# Designing a nanobody against TsaE

The target is the tRNA threonylcarbamoyladenosine biosynthesis protein TsaE from Gammaproteobacteria.

Target sequence: MKKYLPSTEATEQFGAALWTLLPEKGVIFLQGDLGMGKTTLVRGFLRASGFKGAVKSPTFTLVEEYTLGERKIFHFDLYRLNDPEELEWIGIRDYFEQNCLCFIEWAERGTGFLPQPELIISLTAEGLGRNIRFNTVSHD

Starting nanobody, numbered sequentially along its chain: QVQLVESGGGLVQAGGSLRLSCAASGFTISEAILAWYRQAPGKEREWVAAIFALLNNTKYADSVKGRFTISRDNAKNTVYLQMNSLKPEDTAVYYCYVDDEDEYWGQGTQVTVSA

Structure prediction before any mutation:
Amino acid sequence: MKKYLPSTEATEQFGAALWTLLPEKGVIFLQGDLGMGKTTLVRGFLRASGFKGAVKSPTFTLVEEYTLGERKIFHFDLYRLNDPEELEWIGIRDYFEQNCLCFIEWAERGTGFLPQPELIISLTAEGLGRNIRFNTVSHD
Amino acid sequence: QVQLVESGGGLVQAGGSLRLSCAASGFTISEAILAWYRQAPGKEREWVAAIFALLNNTKYADSVKGRFTISRDNAKNTVYLQMNSLKPEDTAVYYCYVDDEDEYWGQGTQVTVSA
């Protein structure tokens, strides 16, 4: 699946639509260069969920946690990760065992230490806007 | 060229069942976002059910969980909404929605549930 997003507002609106589409639990990789709208997409999703607080980029904090009643949403950004083994040091597997949906930006920086994602969302430039693409990982 | 043709609406007594169909032409639904929306007189349009076909993941509005089932048949390029245990509150125009590269809406089909 592929869709054109003409603006930041369209990206946020599409993120909001994902609230009705994504599973309640699992791991989602967000791919795209810096500034392609990965965090904007997550912001839209969180707004649609009813979360009222500030939505912060996790670039410097590694992870931001959002609590929605009994559910949790974790938003990771591995851009500043120096060594994938650092994920073991922070106990990243404990996050994935919770009743949570995890968005992971820059997942390639954590190769070998991340679970197989339910979905890969890719944002790329096209003209003045962005293309969003959705892919799954094949299994037998 | 893209068309969505809805059918299966009508009048039914409370507790009854209806099955809505939405036949798509001009594109393939196999990886699309597929949904049903409804609009009752004097109310805003509301989301009812969705399939993200790529994930084969289904979600339902709380008001219809356990009573409605969204499904698809890729060979017929058709989306369905099975509506069981219908209530008067389910009375509305039901719209098929498909989103892939572009968004498409059906013309709507009336469902009327009498007490």

All structures and outcomes here are computed predictions about the interface, not measurements.

## 1. Variant T28S/D99S/D100T

What happens when T28S/D99S/D100T removes two negative charges from the binder? The modelled interface improves, making this the running best. In CDR3, Ser99 hydrogen-bonds to target Lys3, replacing the salt bridge and packing of Asp99. Thr100 adds a backbone hydrogen bond to that lysine, which Asp100 only grazed. Position 28 in CDR1 makes no lasting contact either way, so CDR3 is the likelier source of the gain, though no mutation is isolated.

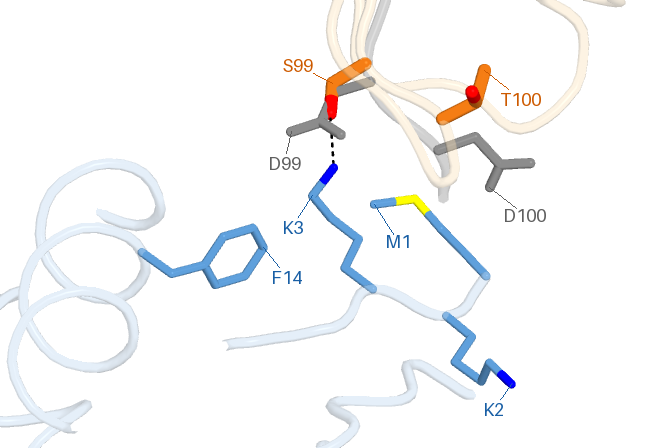
D99S/D100T near target Met1, Lys2 and Lys3, with old side chains gray, new ones orange and target residues blue. Here and below, any dashes link polar atoms that lie close in one sampled model; a bond that most other predictions lack is treated as absent in the text.

## 2. Variant L54I/K59R

Do the conservative CDR2 mutations L54I/K59R matter? They are predicted to be beneficial, and both are carried forward. Ile54 still rests against target Phe134 and Thr136 but loses Asn135, while binder Phe52 gains contact with target Leu119.

Like the lysine, Arg59 hydrogen-bonds to the target backbone at Trp19 and Leu22 and lies against Thr20 and Leu21. Its guanidinium group may suit those backbone carbonyls despite the nearby positive charge of target Arg71, but the credit cannot be divided between the mutations.

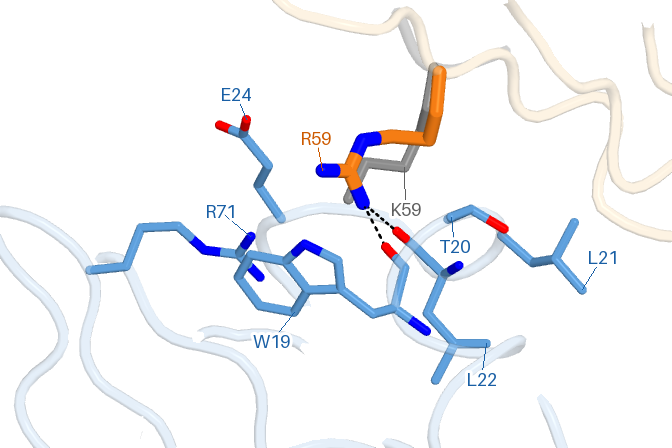
K59R beside target Trp19, Thr20, Leu21, Leu22 and Arg71.

## 3. Variant R59I/E101D

How does the binder fare with R59I/E101D? The result is a large predicted loss, with no reliable binding pose. Isoleucine cannot donate the side-chain hydrogen bonds that Arg59 gave the target backbone. That seems more important than shortening Glu101 in CDR3, which only brushed target Lys2 and Lys3.

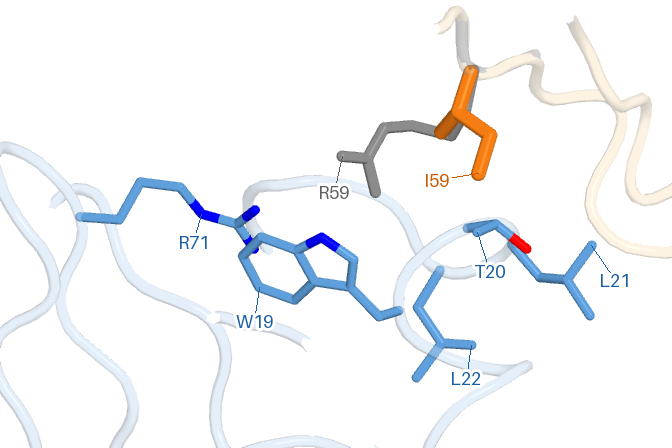
R59I, laid onto the running best's pose, near target Trp19 and Leu22.

## 4. Variant N57S/T100V

What should we expect from N57S/T100V? The modelled interface deteriorates sharply. In CDR2, Ser57 keeps the hydrogen bond to the backbone of target Leu21 but loses the asparagine's contact with Pro23. Binder Val100, though similar in shape to threonine, loses the backbone hydrogen bond to target Lys3. Either loss could contribute.

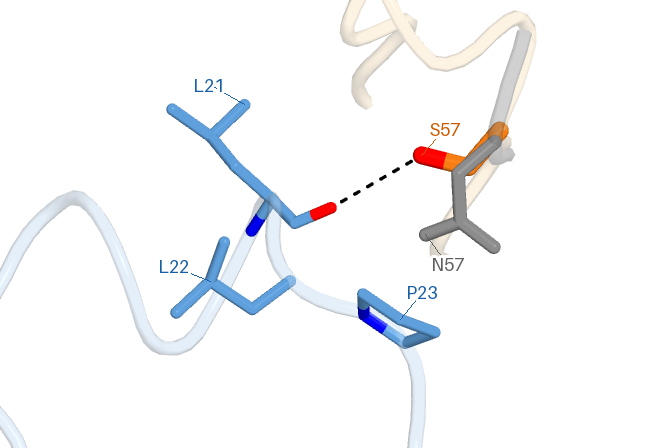
N57S beside target Leu21, Leu22 and Pro23.

## 5. Variant R59L/S99L/T100D

Where does R59L/S99L/T100D take the design? It is predicted to be strongly deleterious, and the binder cannot be placed with confidence. The leucines cannot reproduce the side-chain hydrogen bonds of Arg59 to the target backbone or of Ser99 to target Lys3, and position 100 reverts to aspartate. Separate parts of the interface may therefore suffer together.

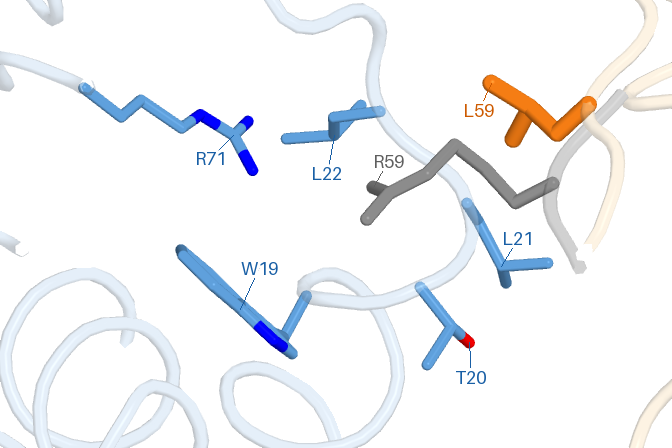
R59L near target Trp19, Leu22 and Arg71.

## 6. Variant F52Y/T100W

What do the larger side chains of F52Y/T100W bring? They bring a large predicted loss and an uncertain pose. Phe52 in CDR2 sat among target Leu21, Leu22, Leu119 and Phe134, a nonpolar patch where tyrosine's hydroxyl could be costly to bury. Tryptophan might also disturb the bond between binder position 100 and target Lys3.

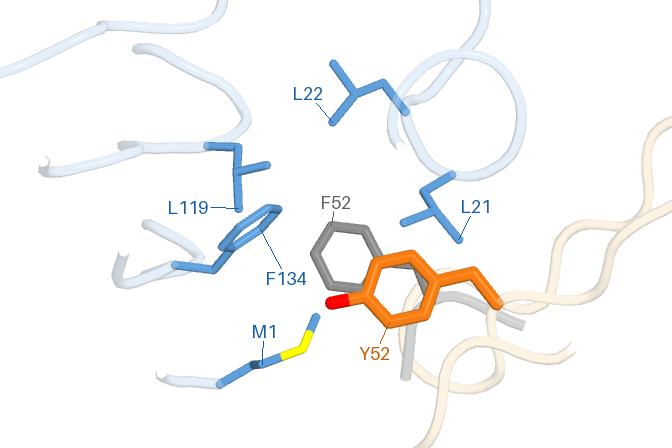
F52Y among target Leu21, Leu22, Leu119 and Phe134.

## 7. Variant R59F/T100R

What if R59F/T100R moves an arginine from CDR2 to CDR3? The modelled interface deteriorates greatly, leaving no dependable pose. Phenylalanine offers bulk but none of the side-chain donors of binder Arg59. The new arginine may also be repelled by target Lys3, the former partner of Thr100.

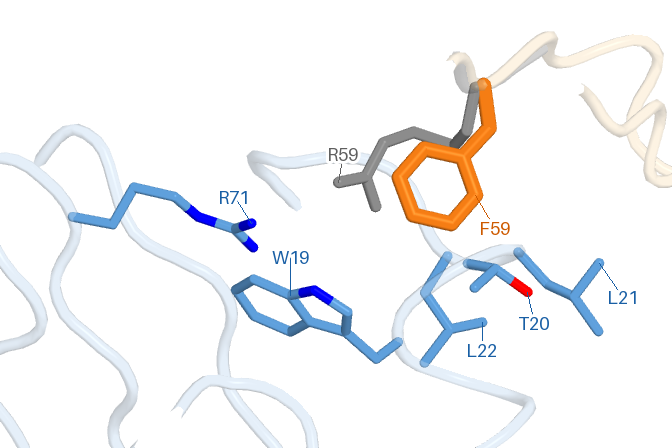
R59F, overlaid on the running best's pose, near target Trp19 and Leu22.

## 8. Variant N57F/R59A

How does N57F/R59A, enlarging one CDR2 residue and shrinking another, turn out? The predicted loss is large, and no convincing pose emerges. Binder Asn57 and Arg59 both hydrogen-bonded to the target backbone between Trp19 and Leu22. Neither new side chain can do so, which plausibly explains the result.

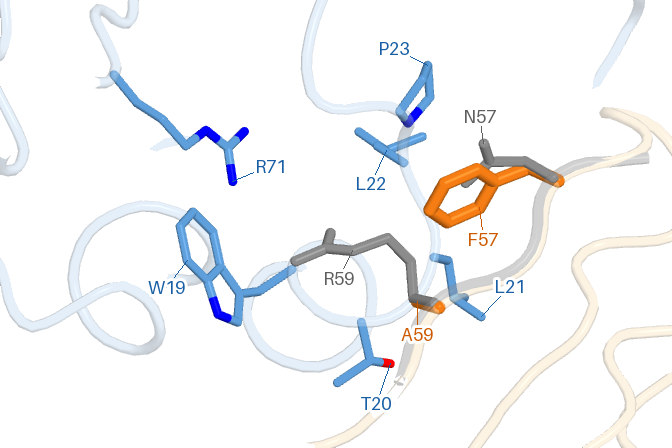
N57F/R59A, laid onto the running best's pose, along target Trp19 to Pro23.

## 9. Variant I33V/R59S

What follows from the smaller side chains of I33V/R59S? The pair is predicted to be highly deleterious, with the binder's placement unresolved. Ile33 in CDR1 touched target Met1, Phe14 and Leu21, and valine has less reach. Serine is polar but probably too short to replace the backbone bonds of binder Arg59.

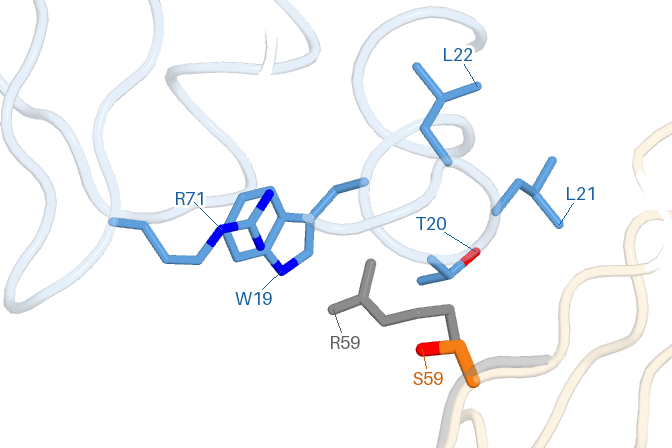
R59S, overlaid on the running best's pose, near target Trp19 and Leu22.

## 10. Variant L55F/E101W

How do the aromatic rings of L55F/E101W affect the complex? The modelled interface deteriorates severely, and the pose becomes unreliable. Leu55 in CDR2 lay against target Leu119, while binder Glu101 hardly met the target. Crowding is possible at either site, but there are no trustworthy new contacts to confirm it.

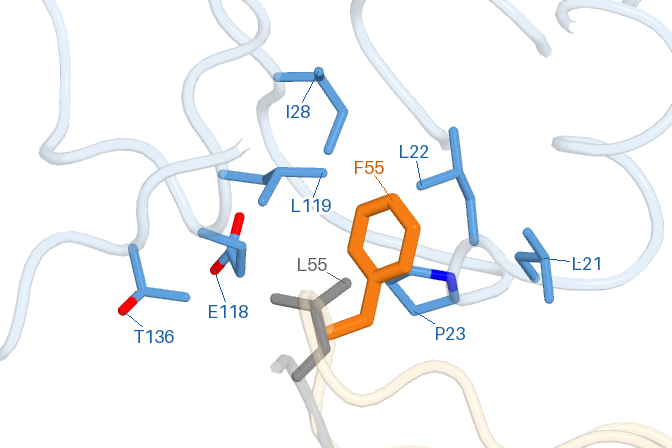
L55F, laid onto the running best's pose, near target Pro23, Glu118 and Leu119.

## 11. Variant E31D/L55I

What comes of E31D/L55I? It gives a predicted gain and becomes the running best. Asp31 in CDR1 only grazes target Met1, as the glutamate did, and Ile55 keeps the leucine's contact with target Leu119. Elsewhere, binder Ile54 loses target Thr136, and binder Glu103 loses a salt bridge to target Lys3. These contacts do not explain the improvement.

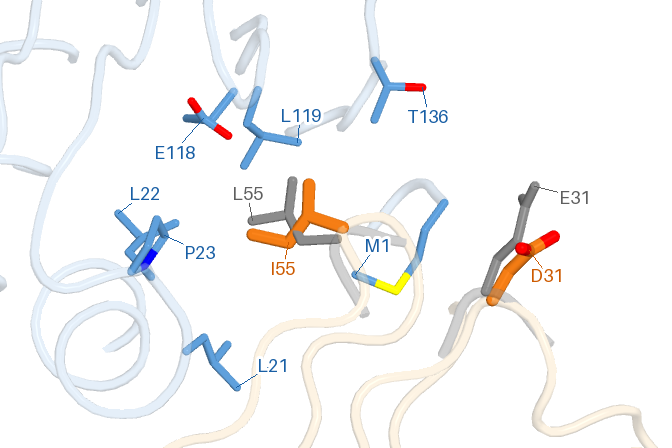
E31D/L55I with target Met1, Leu119 and Thr136.

## 12. Variant F52I/N57M

How does CDR2 respond to F52I/N57M? A large loss is predicted, without a credible pose. Isoleucine is hydrophobic but may not fill the space that Phe52 occupied in the target's nonpolar patch. Methionine lacks the amide of Asn57, which in the running best bonds to the backbone of target Leu21 and Leu22.

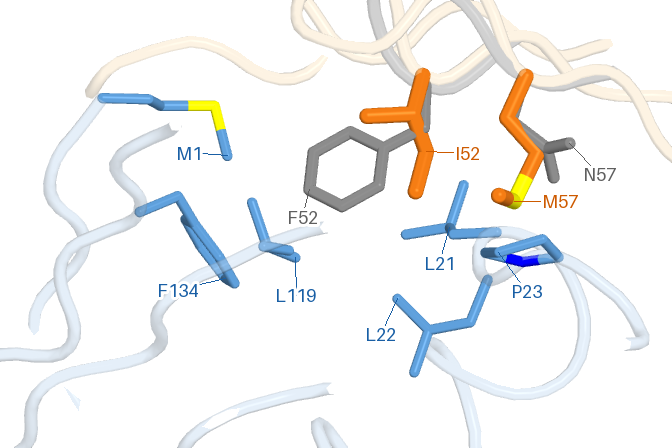
F52I/N57M, overlaid on the running best's pose, near target Leu21, Pro23 and Phe134.

## 13. Variant I33V/F52H/N57R

What is the effect of I33V/F52H/N57R? It is predicted to be strongly deleterious, and the pose is uncertain. Histidine keeps a ring at binder position 52 but brings polarity among the target's leucines. Arginine may be too long to mimic Asn57, and valine trims the nonpolar surface of Ile33. Their separate effects remain unknown.

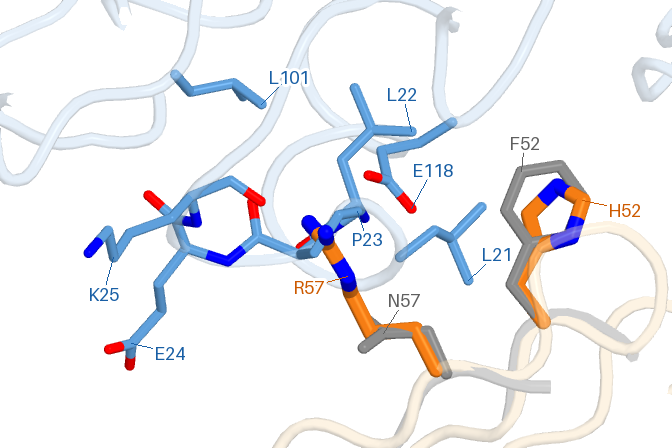
F52H/N57R, laid onto the running best's pose, near target Leu21, Pro23 and Glu24.

## 14. Variant I54E/I55L

What happens when I54E/I55L adds a charge to CDR2? The modelled interface deteriorates markedly, with no dependable placement. Binder Ile54 lay against target Phe134, an unpromising partner for a carboxylate. Because leucine at position 55 already contacted target Leu119 in earlier running bests, the glutamate is the likelier cause.

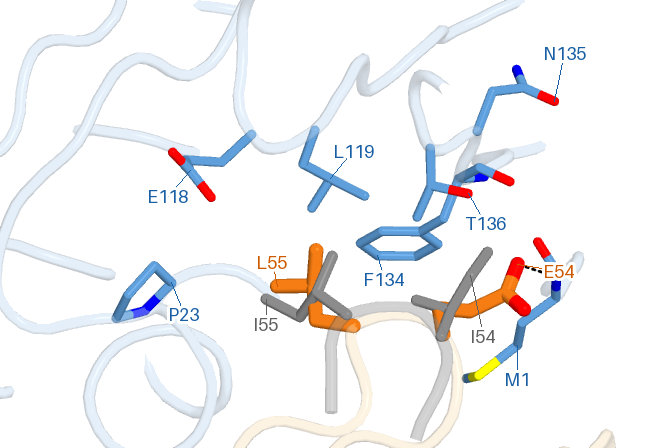
I54E/I55L near target Leu119, Phe134 and Thr136.

## 15. Variant F52M/R59F

Where does F52M/R59F leave the binder? It suffers a large predicted loss and has no reliable pose. Flexible methionine may cover the target's nonpolar patch less well than Phe52 did, while phenylalanine at 59 again removes the donors to target Trp19 and Leu22.

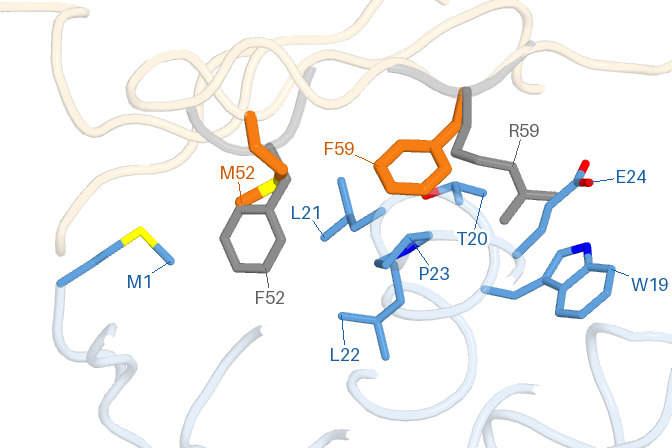
F52M/R59F, overlaid on the running best's pose, near target Trp19, Leu21 and Leu22.

## 16. Variant F52T/S99N

What about F52T/S99N? This variant is predicted to be highly deleterious, and its pose is unresolved. Threonine is probably too small and polar to span target Leu21, Leu22, Leu119 and Phe134 as Phe52 did. Asparagine can hydrogen-bond, but whether it could replace binder Ser99 at target Lys3 is unclear.

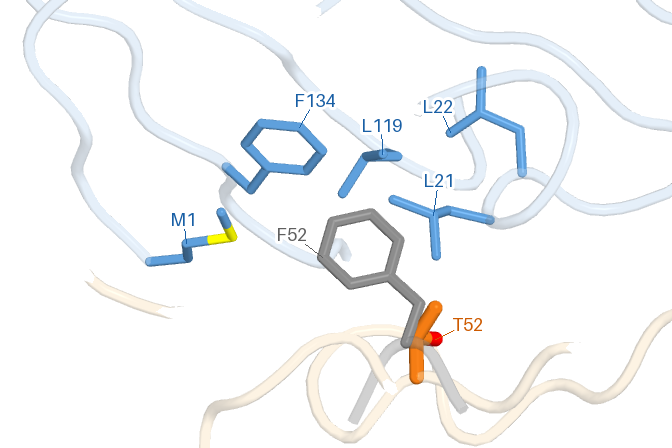
F52T among target Leu21, Leu22, Leu119 and Phe134.

## 17. Variant I33V/E103M

How does I33V/E103M compare with the running best? The predicted loss is large. Binder Val33 retains target Met1 and Leu21 but no longer reaches Phe14. In CDR3, Met103 makes no lasting contact where glutamate brushed target Lys3. The missing Phe14 contact is a plausible cause, although I33V is never tested alone.

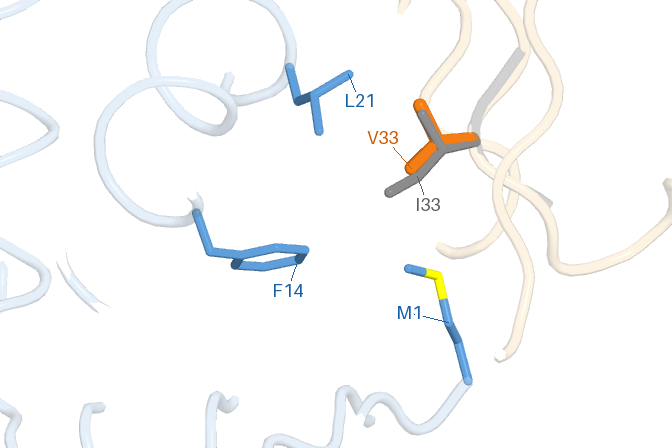
I33V beside target Met1, Phe14 and Leu21.

## What this target wants from a binder

The best design overall is variant 11, which carries T28S/E31D/L54I/L55I/K59R/D99S/D100T. It shows a large predicted gain over the start and a confidently modelled interface.

Final sequence: QVQLVESGGGLVQAGGSLRLSCAASGFSISDAILAWYRQAPGKEREWVAAIFAIINNTRYADSVKGRFTISRDNAKNTVYLQMNSLKPEDTAVYYCYVSTEDEYWGQGTQVTVSA

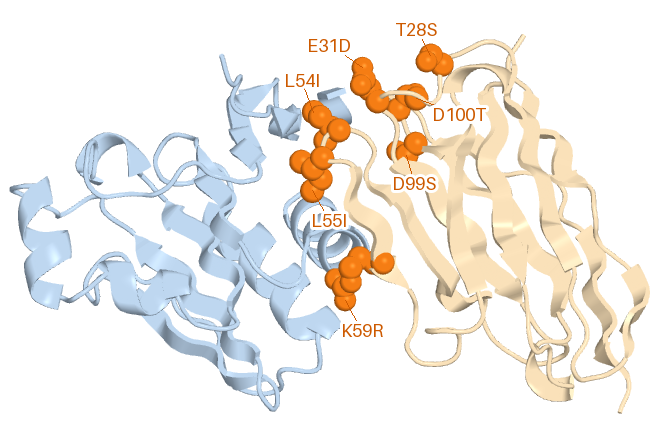
The final complex, with the target pale blue, the binder pale orange and side chains that differ from the start as orange spheres.

The predictions favor a closely fitted hydrophobic center. Binder Phe52 meets target Leu21, Leu22, Leu119 and Phe134, and binder Ile33 reaches target Met1, Phe14 and Leu21. Isoleucines at 54 and 55 cover target Phe134 and Leu119, while framework Trp47, never varied, rests on target Thr20.

Around that center, they favor hydrogen bonds: binder Asn57 and Arg59 to the target backbone at Trp19, Leu21 and Leu22, and small, neutral Ser99 and Thr100 to target Lys3.

The predictions argue against replacing binder Phe52 or Asn57, shortening Ile33, placing a negative charge at 54 or a ring at 55, and making position 59 short or nonpolar. Since every variant combines mutations, these preferences are inferences, best supported at positions 52 and 59, where many different replacements accompany large predicted losses.